# Antibody variants against MecI

The antibody covers a patch of the methicillin resistance regulatory protein MecI made up of an acidic helix near the N-terminus, a proline-rich loop and the helix that follows it. Every structure and binding outcome here comes from computation, not measurement.

Target sequence: MKLTDAEEQLMEMIWDRDRVFMKDLIESYPDPKPATTTIATLLKRMQNKGFVGYELMGNSRQYFPLVKKSAYFSKQVKGLINNFFGSSAMQFASFFTKETDLSAKELEELKK

Starting antibody Fv: VH: EVTLKESGPALVKPTQTLTLTCTFSGFSLSTSFIGVGWIRQPPGKALEWLANISDVFPNRYNPSLKNRLTISKDTSKNQVVLTMTNMDPVDTATYYCARVQMFLGMVWGQGTMVTVSS VL: DIQMTQSPSSLSASVGDRVTITCLASEDINNFLAWYQQKPGKAPKLLIYAADKLESGVPSRFSGSGSGTDYTLTISSLQPEDFATYYCQQSLNLPYTFGGGTKVEIK

The two are predicted to dock like this:
Amino acid sequence: MKLTDAEEQLMEMIWDRDRVFMKDLIESYPDPKPATTTIATLLKRMQNKGFVGYELMGNSRQYFPLVKKSAYFSKQVKGLINNFFGSSAMQFASFFTKETDLSAKELEELKK
Amino acid sequence: EVTLKESGPALVKPTQTLTLTCTFSGFSLSTSFIGVGWIRQPPGKALEWLANISDVFPNRYNPSLKNRLTISKDTSKNQVVLTMTNMDPVDTATYYCARVQMFLGMVWGQGTMVTVSS
Amino acid sequence: DIQMTQSPSSLSASVGDRVTITCLASEDINNFLAWYQQKPGKAPKLLIYAADKLESGVPSRFSGSGSGTDYTLTISSLQPEDFATYYCQQSLNLPYTFGGGTKVEIK
């Protein structure tokens, strides 16, 4: 299952907050705010695709991700590695660190 | 007040690379879910979306243009740059940049006409 | 890709007429639809966003309606300044796609 662009943007807010209410999601958008029904429909589509769950907190649903952000985007990176680097993660990593100019300090931060 | 202005060459020869700059004001790419996109319109023809850039999501490109496009940003200058390789006379069009947000529609720049000919 | 089929491709109408333009999406776009007006030599101007929300500064004679796959732009009383080409556009998913346009001529 893949998210549409609209769903992926909403999913980013859910990943960023980990647990979030509908009202908070709507307030994250610039004015004028999207209608509650528009966001509710997106959330339902994302639930049906297995990306989002919820827990009832009184009368409100608290949404949370069922799929990690890293897991979702790793498919896209894997496709890039396969198409341009012969399925070699090492060749991609070498190209990426060379082109982005990562320092030894930055590489040590990533190991933590 | 949101404004965008496109700049770049009016004439490009076939096979050359086109570079267009969008200079914008009245908004920031750091605002959630706000981006800058590029759209083109050949004379007398329909609009075609080219690419989007934002702070949060990976750059997105129209797949019909098969790696001919690169979009980048310079947030210190409020600029977005589109590069399109291997230009052909069929790429003759008015090129627009726009502030994009999926719920709110687009706010467009005035456009810049690019002619591709020998 | 989500295809947007716009009809008619052109129309001619008198000042004061009610004009209706239709946009058909190849799949449910959940009201992620905008309408633009474009005059010759000018950039498109946003009229309607979210299928039925009027953009600030746009005359109230413009309205949008519809849901799912079927959307309509209505000009309730056509004015001489409404001579233009009108486009619909979906924003549910990339690539963003536009209708082929409707040219409105006033006679």
């Amino acid at each position: 299952m893949k998210l549409t662009d609209a769903e992926e943007q909403l999913m980013e807010m859910i990943w960023d907050r980990d647990r979030v209410f509908m009202k908070d999601l709507i307030e994250s958008y610039p004015d004028p705010k999207p209608a509650t029904t528009t966001i509710a429909t997106l959330l339902k589509r994302m639930q049906n695709k297995g990306f989002v769950g919820y827990e009832l907190m009184g009368n409100s649903r608290q949404y949370f991700p069922l799929v990690k952000k890293s897991a979702y985007f790793s498919k896209q990176v894997k496709g890039l590695i396969n198409n341009f680097f012969g399925s070699s993660a090492m060749q991609f990593a070498s190209f990426f660190t060379k082109e982005t100019d990562l320092s030894a300090k930055e590489l040590e931060e990533l190991k933590k | 007040e949101v404004t965008l202005k496109e700049s770049g060459p009016a004439l490009v020869k076939p096979t050359q690379t086109l570079t267009l700059t969008c200079t914008f004001s009245g908004f920031s790419l750091s605002t959630s879910f706000i981006g800058v996109g590029w759209i083109r319109q050949p004379p007398g023809k329909a609009l075609e979306w080219l690419a989007n850039i934002s702070d949060v999501f990976p750059n997105r490109y129209n797949p019909s243009l098969k790696n001919r496009l690169t979009i980048s940003k310079d947030t210190s200058k409020n600029q977005v740059v589109l590069t399109m390789t291997n230009m052909d006379p069929v790429d003759t069009a008015t090129y627009y940049c726009a502030r994009v947000q999926m719920f709110l529609g687009m706010v467009w720049g005035q456009g810049t006409m690019v002619t591709v000919s020998s | 890709d989500i295809q947007m089929t716009q009809s008619p491709s052109s129309l001619s109408a008198s000042v004061g007429d009610r004009v209706t333009i239709t946009c058909l999406a190849s799949e449910d776009i959940n009201n992620f639809l905008a309408w633009y007006q474009q005059k010759p030599g000018k950039a498109p101007k946003l009229l309607i966003y979210a299928a039925d929300k009027l953009e600030s500064g746009v005359p109230s004679r413009f309205s949008g309606s519809g849901s799912g796959t079927d959307y309509t732009l209505t000009i309730s009383s056509l004015q001489p300044e409404d001579f233009a080409t009108y486009y619909c556009q979906q924003s549910l998913n990339l690539p963003y796609t536009f209708g082929g346009g409707t040219k409105v001529e006033i006679k």

Residues are numbered sequentially along each chain, not by an antibody scheme. Each design is made from the current lead, the best so far, which is initially the starting antibody.

## Heavy-chain F103K

Heavy-chain Phe103, in CDR-H3, rests against target Tyr29, Pro34, Thr38 and Ile39. Is F103K predicted to bind more strongly than the current lead?

No, more weakly. No reliable binding pose emerges. Lysine probably pays a penalty for bringing a charge into this largely nonpolar patch.

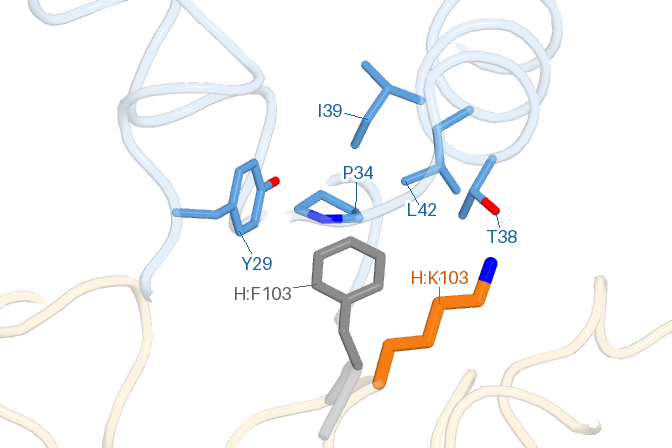
Heavy-chain F103K overlaid on the earlier pose, with the old side chain gray, the new one orange and target Tyr29, Pro34, Thr38 and Ile39 blue. The close-ups each come from a single predicted structure, whose polar contacts are dashed; only those that persist from model to model count as bonds in the text.

## Heavy-chain Q101S and light-chain F32W

Heavy-chain Gln101, in CDR-H3, grazes target Tyr29 and Pro30. Light-chain Phe32, in CDR-L1, meets target Ala6, Thr38 and Leu42. Does this pair of mutations strengthen, weaken or preserve binding?

It weakens it, by this prediction, and the pose is uncertain. Tryptophan may be too bulky, but its effect cannot be separated from the serine's.

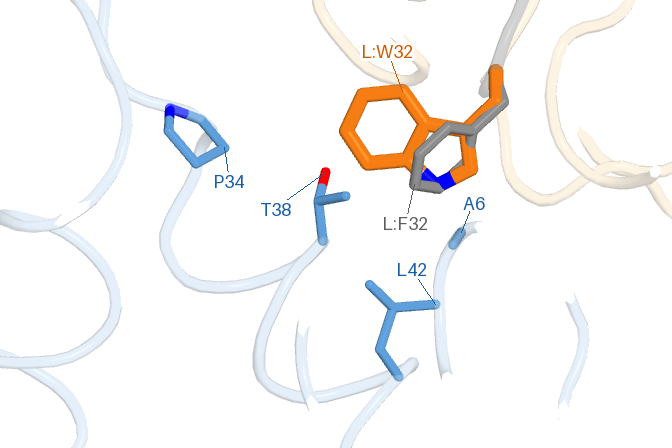
Light-chain F32W overlaid on the earlier pose, beside target Ala6, Thr38 and Leu42.

## Light-chain N30E

Light-chain Asn30, in CDR-L1, touches target Thr41. Does N30E weaken predicted binding?

Yes, it does. With no dependable pose, the cause is unclear, though a longer, charged side chain may fit poorly against this helix.

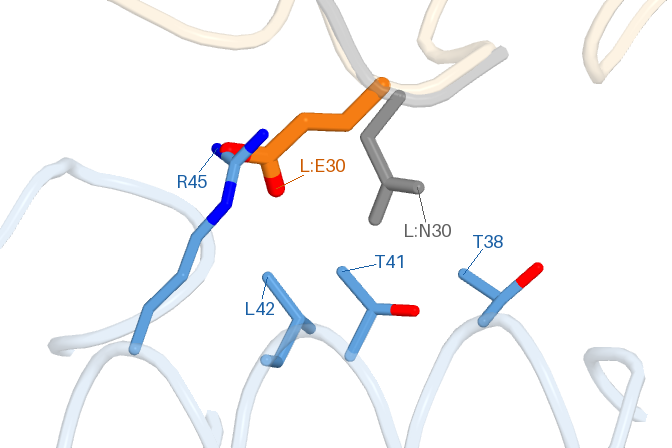
Light-chain N30E overlaid on the earlier pose, beside target Thr38, Thr41 and Arg45.

## Heavy-chain I34D and light-chain F32R

Heavy-chain Ile34, in CDR-H1, contacts target Pro30, while light-chain Phe32 covers target Ala6, Thr38 and Leu42. Is the double mutant expected to at least match the current lead?

No, it falls short. It cannot be placed reliably. Both mutations put charges where hydrophobic side chains sat, so either could be responsible.

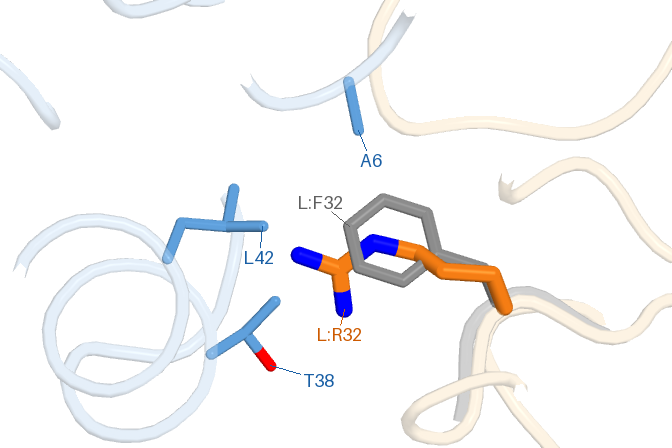
Light-chain F32R overlaid on the earlier pose, beside target Ala6, Thr38 and Leu42.

## Heavy-chain R60W and light-chain L94G

Heavy-chain Arg60, in CDR-H2, forms a salt bridge with target Glu8. Light-chain Leu94, in CDR-L3, lies against target Asp5. Does this design bind more strongly in the prediction?

No, more weakly, and its pose is unresolved. Tryptophan cannot keep the salt bridge and glycine may loosen the loop, but neither mutation is tested alone.

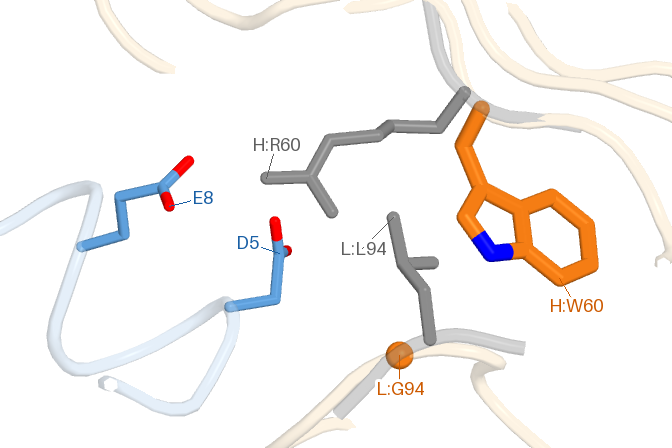
Heavy-chain R60W and light-chain L94G overlaid on the earlier pose, beside target Asp5 and Glu8.

## Heavy-chain M102L and L104Y

In CDR-H3, heavy-chain Met102 touches target Ala6 and Gln9, and heavy-chain Leu104 touches target Pro32. Do these mutations strengthen, weaken or preserve binding?

They strengthen it, by this prediction, and the design becomes the current lead. Heavy-chain Leu102 meets target Asp5 and Gln9. Heavy-chain Tyr104 lies against target Pro30 and Pro32 and hydrogen-bonds to their backbone. Elsewhere, heavy-chain Phe57 gains target Phe73, while heavy-chain Phe103 loses target Tyr29, Thr38 and Ile39. The hydrogen bonds plausibly help, though this design alone cannot apportion the credit.

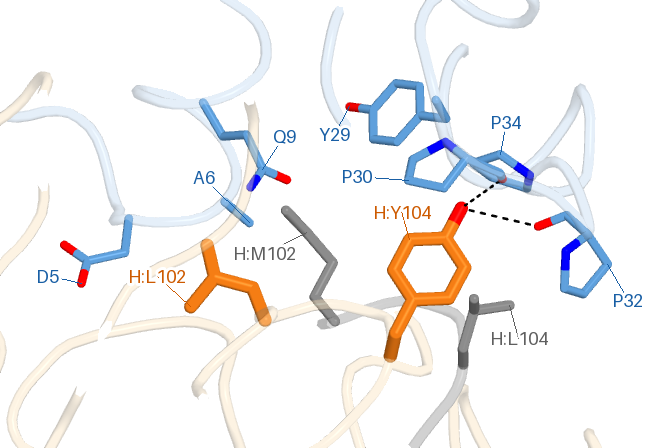
Heavy-chain M102L and L104Y with target Asp5, Gln9, Pro30 and Pro32.

## Heavy-chain F33R

Heavy-chain Phe33, in CDR-H1, now spans target Gln9, Met13, Ser28, Tyr29 and Pro30. Does F33R weaken binding?

No, predicted binding looks about the same, and the lead stays. Arginine keeps target Gln9 and Met13 and forms salt bridges with target Glu12 and Asp16, which may offset the lost packing.

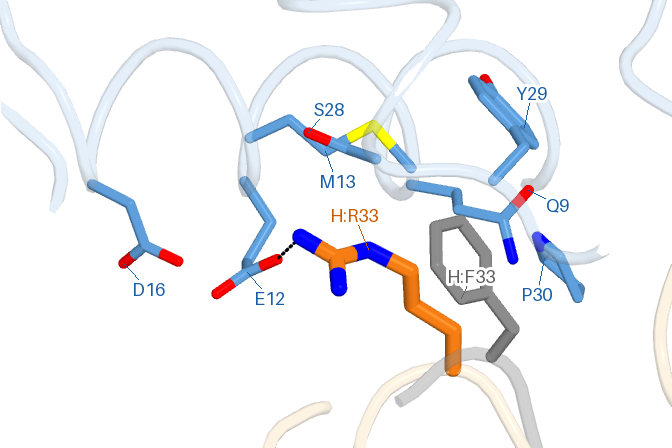
Heavy-chain F33R with target Gln9, Glu12, Met13 and Asp16.

## Heavy-chain F57T

Heavy-chain Phe57, in CDR-H2, sits against target Glu8, Gln9 and Phe73. Is F57T predicted to be at least as good as the current lead?

No, it falls short, with no trustworthy pose. Threonine is probably too small to cover the surface that the ring spans.

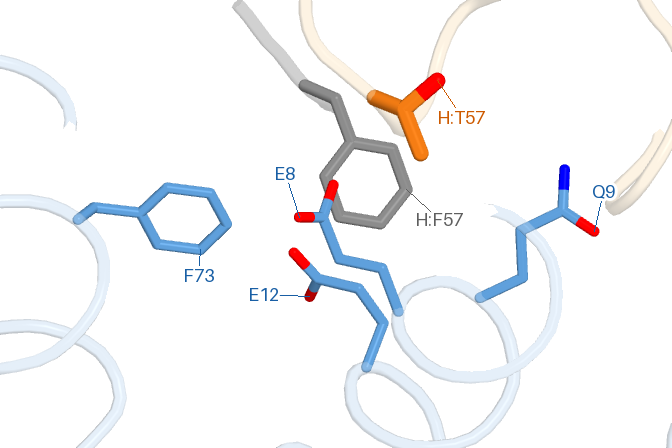
Heavy-chain F57T with target Glu8, Gln9, Glu12 and Phe73.

## Heavy-chain F33L

Heavy-chain Phe33 reaches from target Gln9 and Met13 across to target Ser28, Tyr29 and Pro30. Is F33L a stronger binder than the current lead?

No, it is predicted to be roughly equivalent, so phenylalanine stays. Leucine keeps all those partners except target Ser28, suggesting that an aromatic ring is dispensable here.

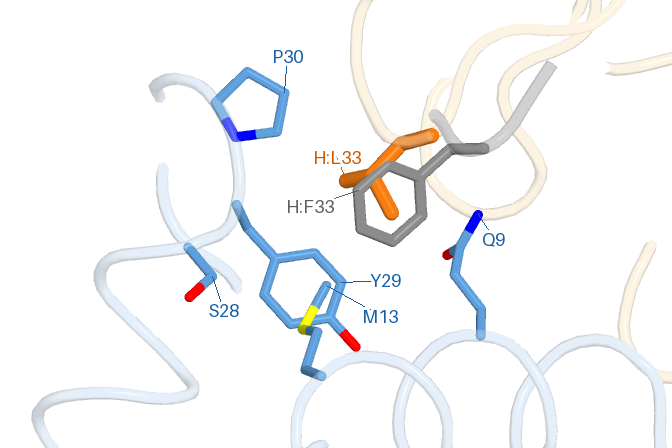
Heavy-chain F33L with target Gln9, Met13, Tyr29 and Pro30.

## Light-chain N93D

Light-chain Asn93, in CDR-L3, touches target Thr4. Does N93D strengthen, weaken or preserve binding?

It strengthens predicted binding and is carried forward. Aspartate keeps that contact and hydrogen-bonds to the backbone of target Asp5. A carboxylate may suit the exposed backbone NH groups at the start of a helix. However, asparagine also bonds to this backbone in the starting antibody, so the contacts explain the gain only partly.

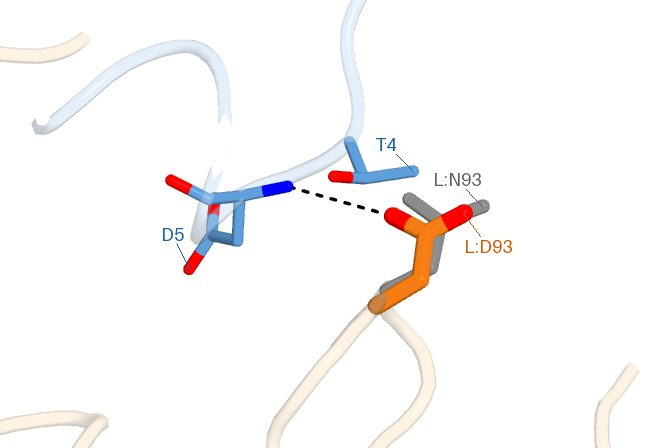
Light-chain N93D with target Thr4 and Asp5.

## Heavy-chain Y104L

Heavy-chain Tyr104 rests on target Pro30 and hydrogen-bonds to the backbone of target Pro30 and Pro32. Does returning to leucine weaken predicted binding?

Yes, it does. Leucine touches target Pro32, but its side chain cannot form hydrogen bonds. This isolates the position and supports a role for tyrosine in the earlier paired gain.

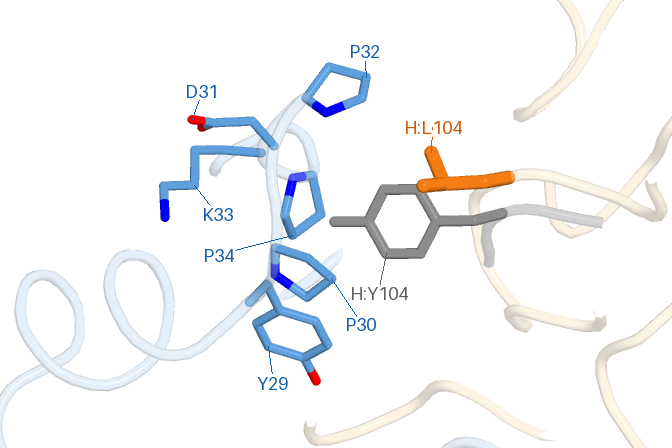
Heavy-chain Y104L with target Pro30, Asp31 and Pro32.

## Light-chain L92T

Light-chain Leu92, in CDR-L3, makes a backbone-to-backbone hydrogen bond with target Ala6. Is L92T expected to at least equal the current lead?

No, it falls far short, and no reliable pose is found. A backbone bond does not itself explain a side-chain preference. Leucine may help hold the loop in position.

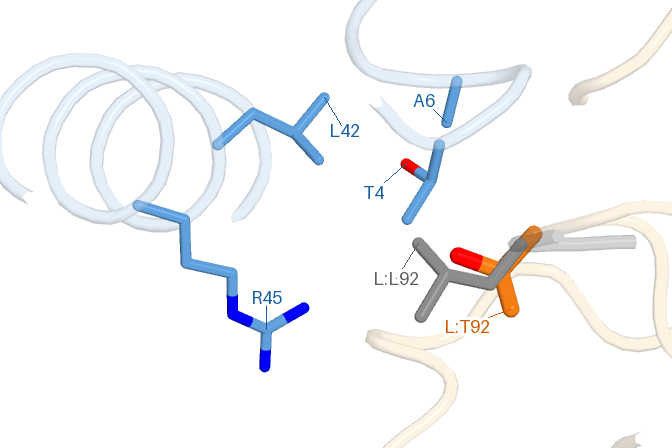
Light-chain L92T with target Thr4, Ala6 and Leu42.

## Heavy-chain F103V

Heavy-chain Phe103 now contacts target Pro34 and Thr38. Is F103V predicted to be the stronger binder?

No, it is far weaker. Valine only brushes target Pro34, which suggests that a hydrophobic side chain also needs enough reach here.

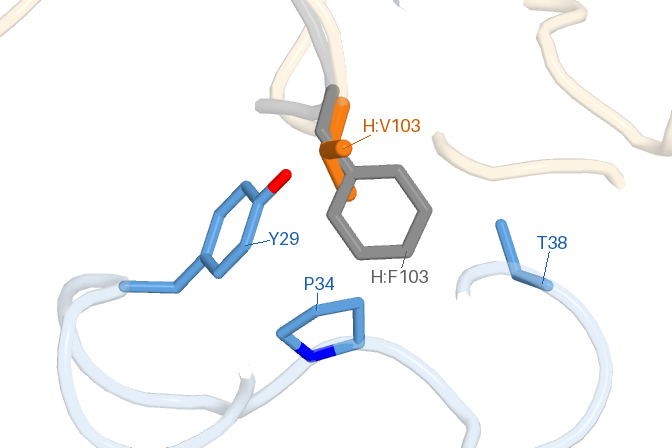
Heavy-chain F103V with target Tyr29, Pro34 and Thr38.

## Heavy-chain F103R

Arginine replaces the same heavy-chain ring against target Pro34 and Thr38. Does F103R strengthen, weaken or preserve binding?

It weakens it greatly, by this prediction, leaving the pose uncertain. Arginine is long but charged. Together with lysine and valine, it points to a need for both size and nonpolar character.

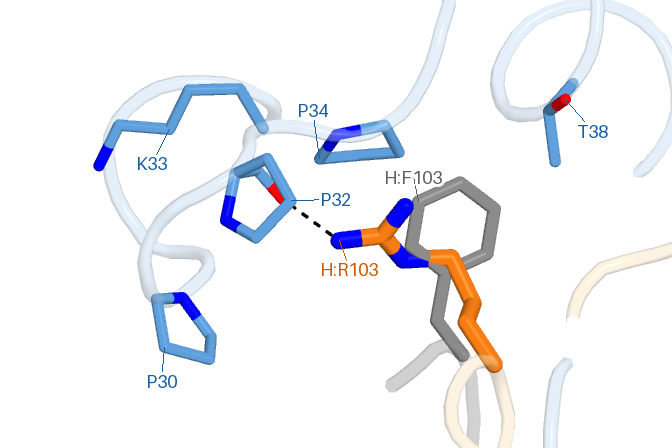
Heavy-chain F103R with target Lys33, Pro34 and Thr38.

## Light-chain L92S

Serine replaces light-chain Leu92, whose backbone bonds to target Ala6. Does L92S weaken predicted binding?

Yes, severely, and the antibody cannot be placed with confidence. Since unbranched serine also fares badly, threonine's branching is unlikely to be the whole problem. The loss of leucine's nonpolar bulk could account for both.

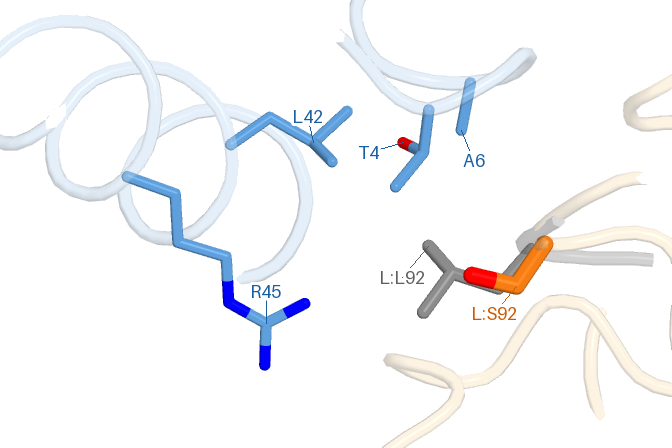
Light-chain L92S with target Thr4, Ala6 and Leu42.

## Light-chain Y49V

Light-chain Tyr49, a framework residue, leans on target Pro32. Does Y49V clear the bar set by the current lead?

No, its predicted binding falls short. Valine makes no consistent target contact, probably because it is too short. Light-chain Lys53 now touches target Pro32, apparently without making up the loss.

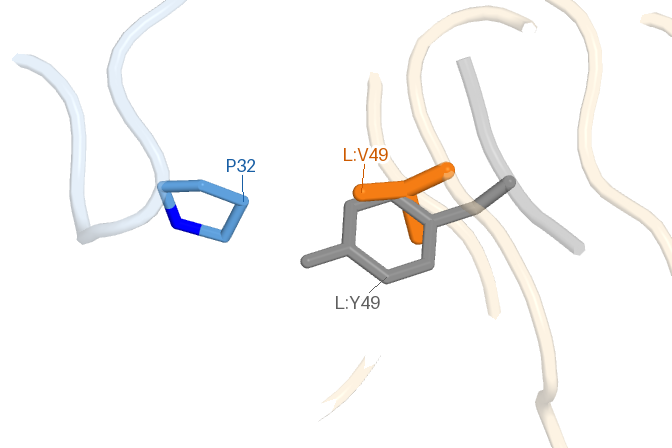
Light-chain Y49V with target Pro32.

## Light-chain L94S

Light-chain Leu94 lies against target Asp5. Is L94S predicted to bind more strongly than the current lead?

Yes, far more strongly, and it becomes the lead. Serine hydrogen-bonds to target Asp5 through both its backbone and its side chain. A small hydroxyl-bearing residue probably suits the carboxylate better than leucine does. Glycine lacks that hydroxyl, although its earlier result is confounded by heavy-chain R60W.

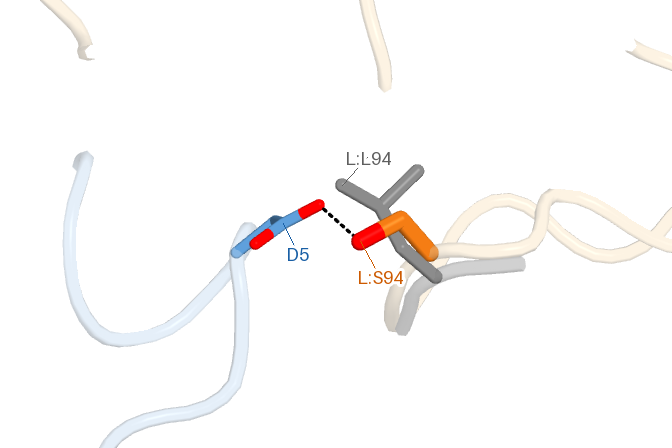
Light-chain L94S with target Asp5.

## Heavy-chain M102L and L104Y with light-chain N93D and L94S

The best design overall carries these four mutations. It is predicted to bind far better than the starting antibody, and its interface is modelled with confidence.

Final sequence: VH: EVTLKESGPALVKPTQTLTLTCTFSGFSLSTSFIGVGWIRQPPGKALEWLANISDVFPNRYNPSLKNRLTISKDTSKNQVVLTMTNMDPVDTATYYCARVQLFYGMVWGQGTMVTVSS VL: DIQMTQSPSSLSASVGDRVTITCLASEDINNFLAWYQQKPGKAPKLLIYAADKLESGVPSRFSGSGSGTDYTLTISSLQPEDFATYYCQQSLDSPYTFGGGTKVEIK

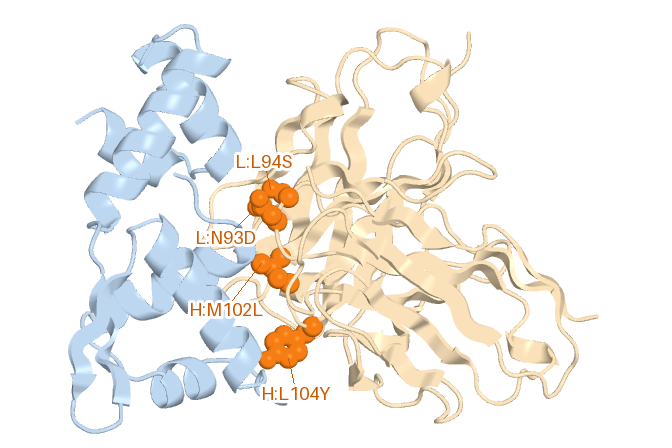
The whole final complex, with the target pale blue, the antibody pale orange and the side chains that differ from the start as orange spheres.

## What MecI wants from a binder

At the start of the acidic helix, the predictions favor hydrogen-bonding partners for target Asp5: light-chain Ser94, and light-chain Asp93 against the backbone. Beside them they favor keeping light-chain Leu92. Along the helix, heavy-chain Phe57 supplies broad packing. Heavy-chain Arg60 forms salt bridges with target Asp5 and Glu8, though its contribution is not tested alone.

Around the proline-rich loop, the predictions favor large aromatics: heavy-chain Phe103 on target Pro34 and Thr38, light-chain Tyr49 on target Pro32, and heavy-chain Tyr104, which also bonds to the loop's backbone. Heavy-chain position 33 is more tolerant, accepting phenylalanine, leucine or arginine.

The predictions disfavor positive charge at heavy-chain 103, smaller replacements at heavy-chain 57, 103 and 104 or light-chain 49, small polar residues at light-chain 92, and glutamate at light-chain 30.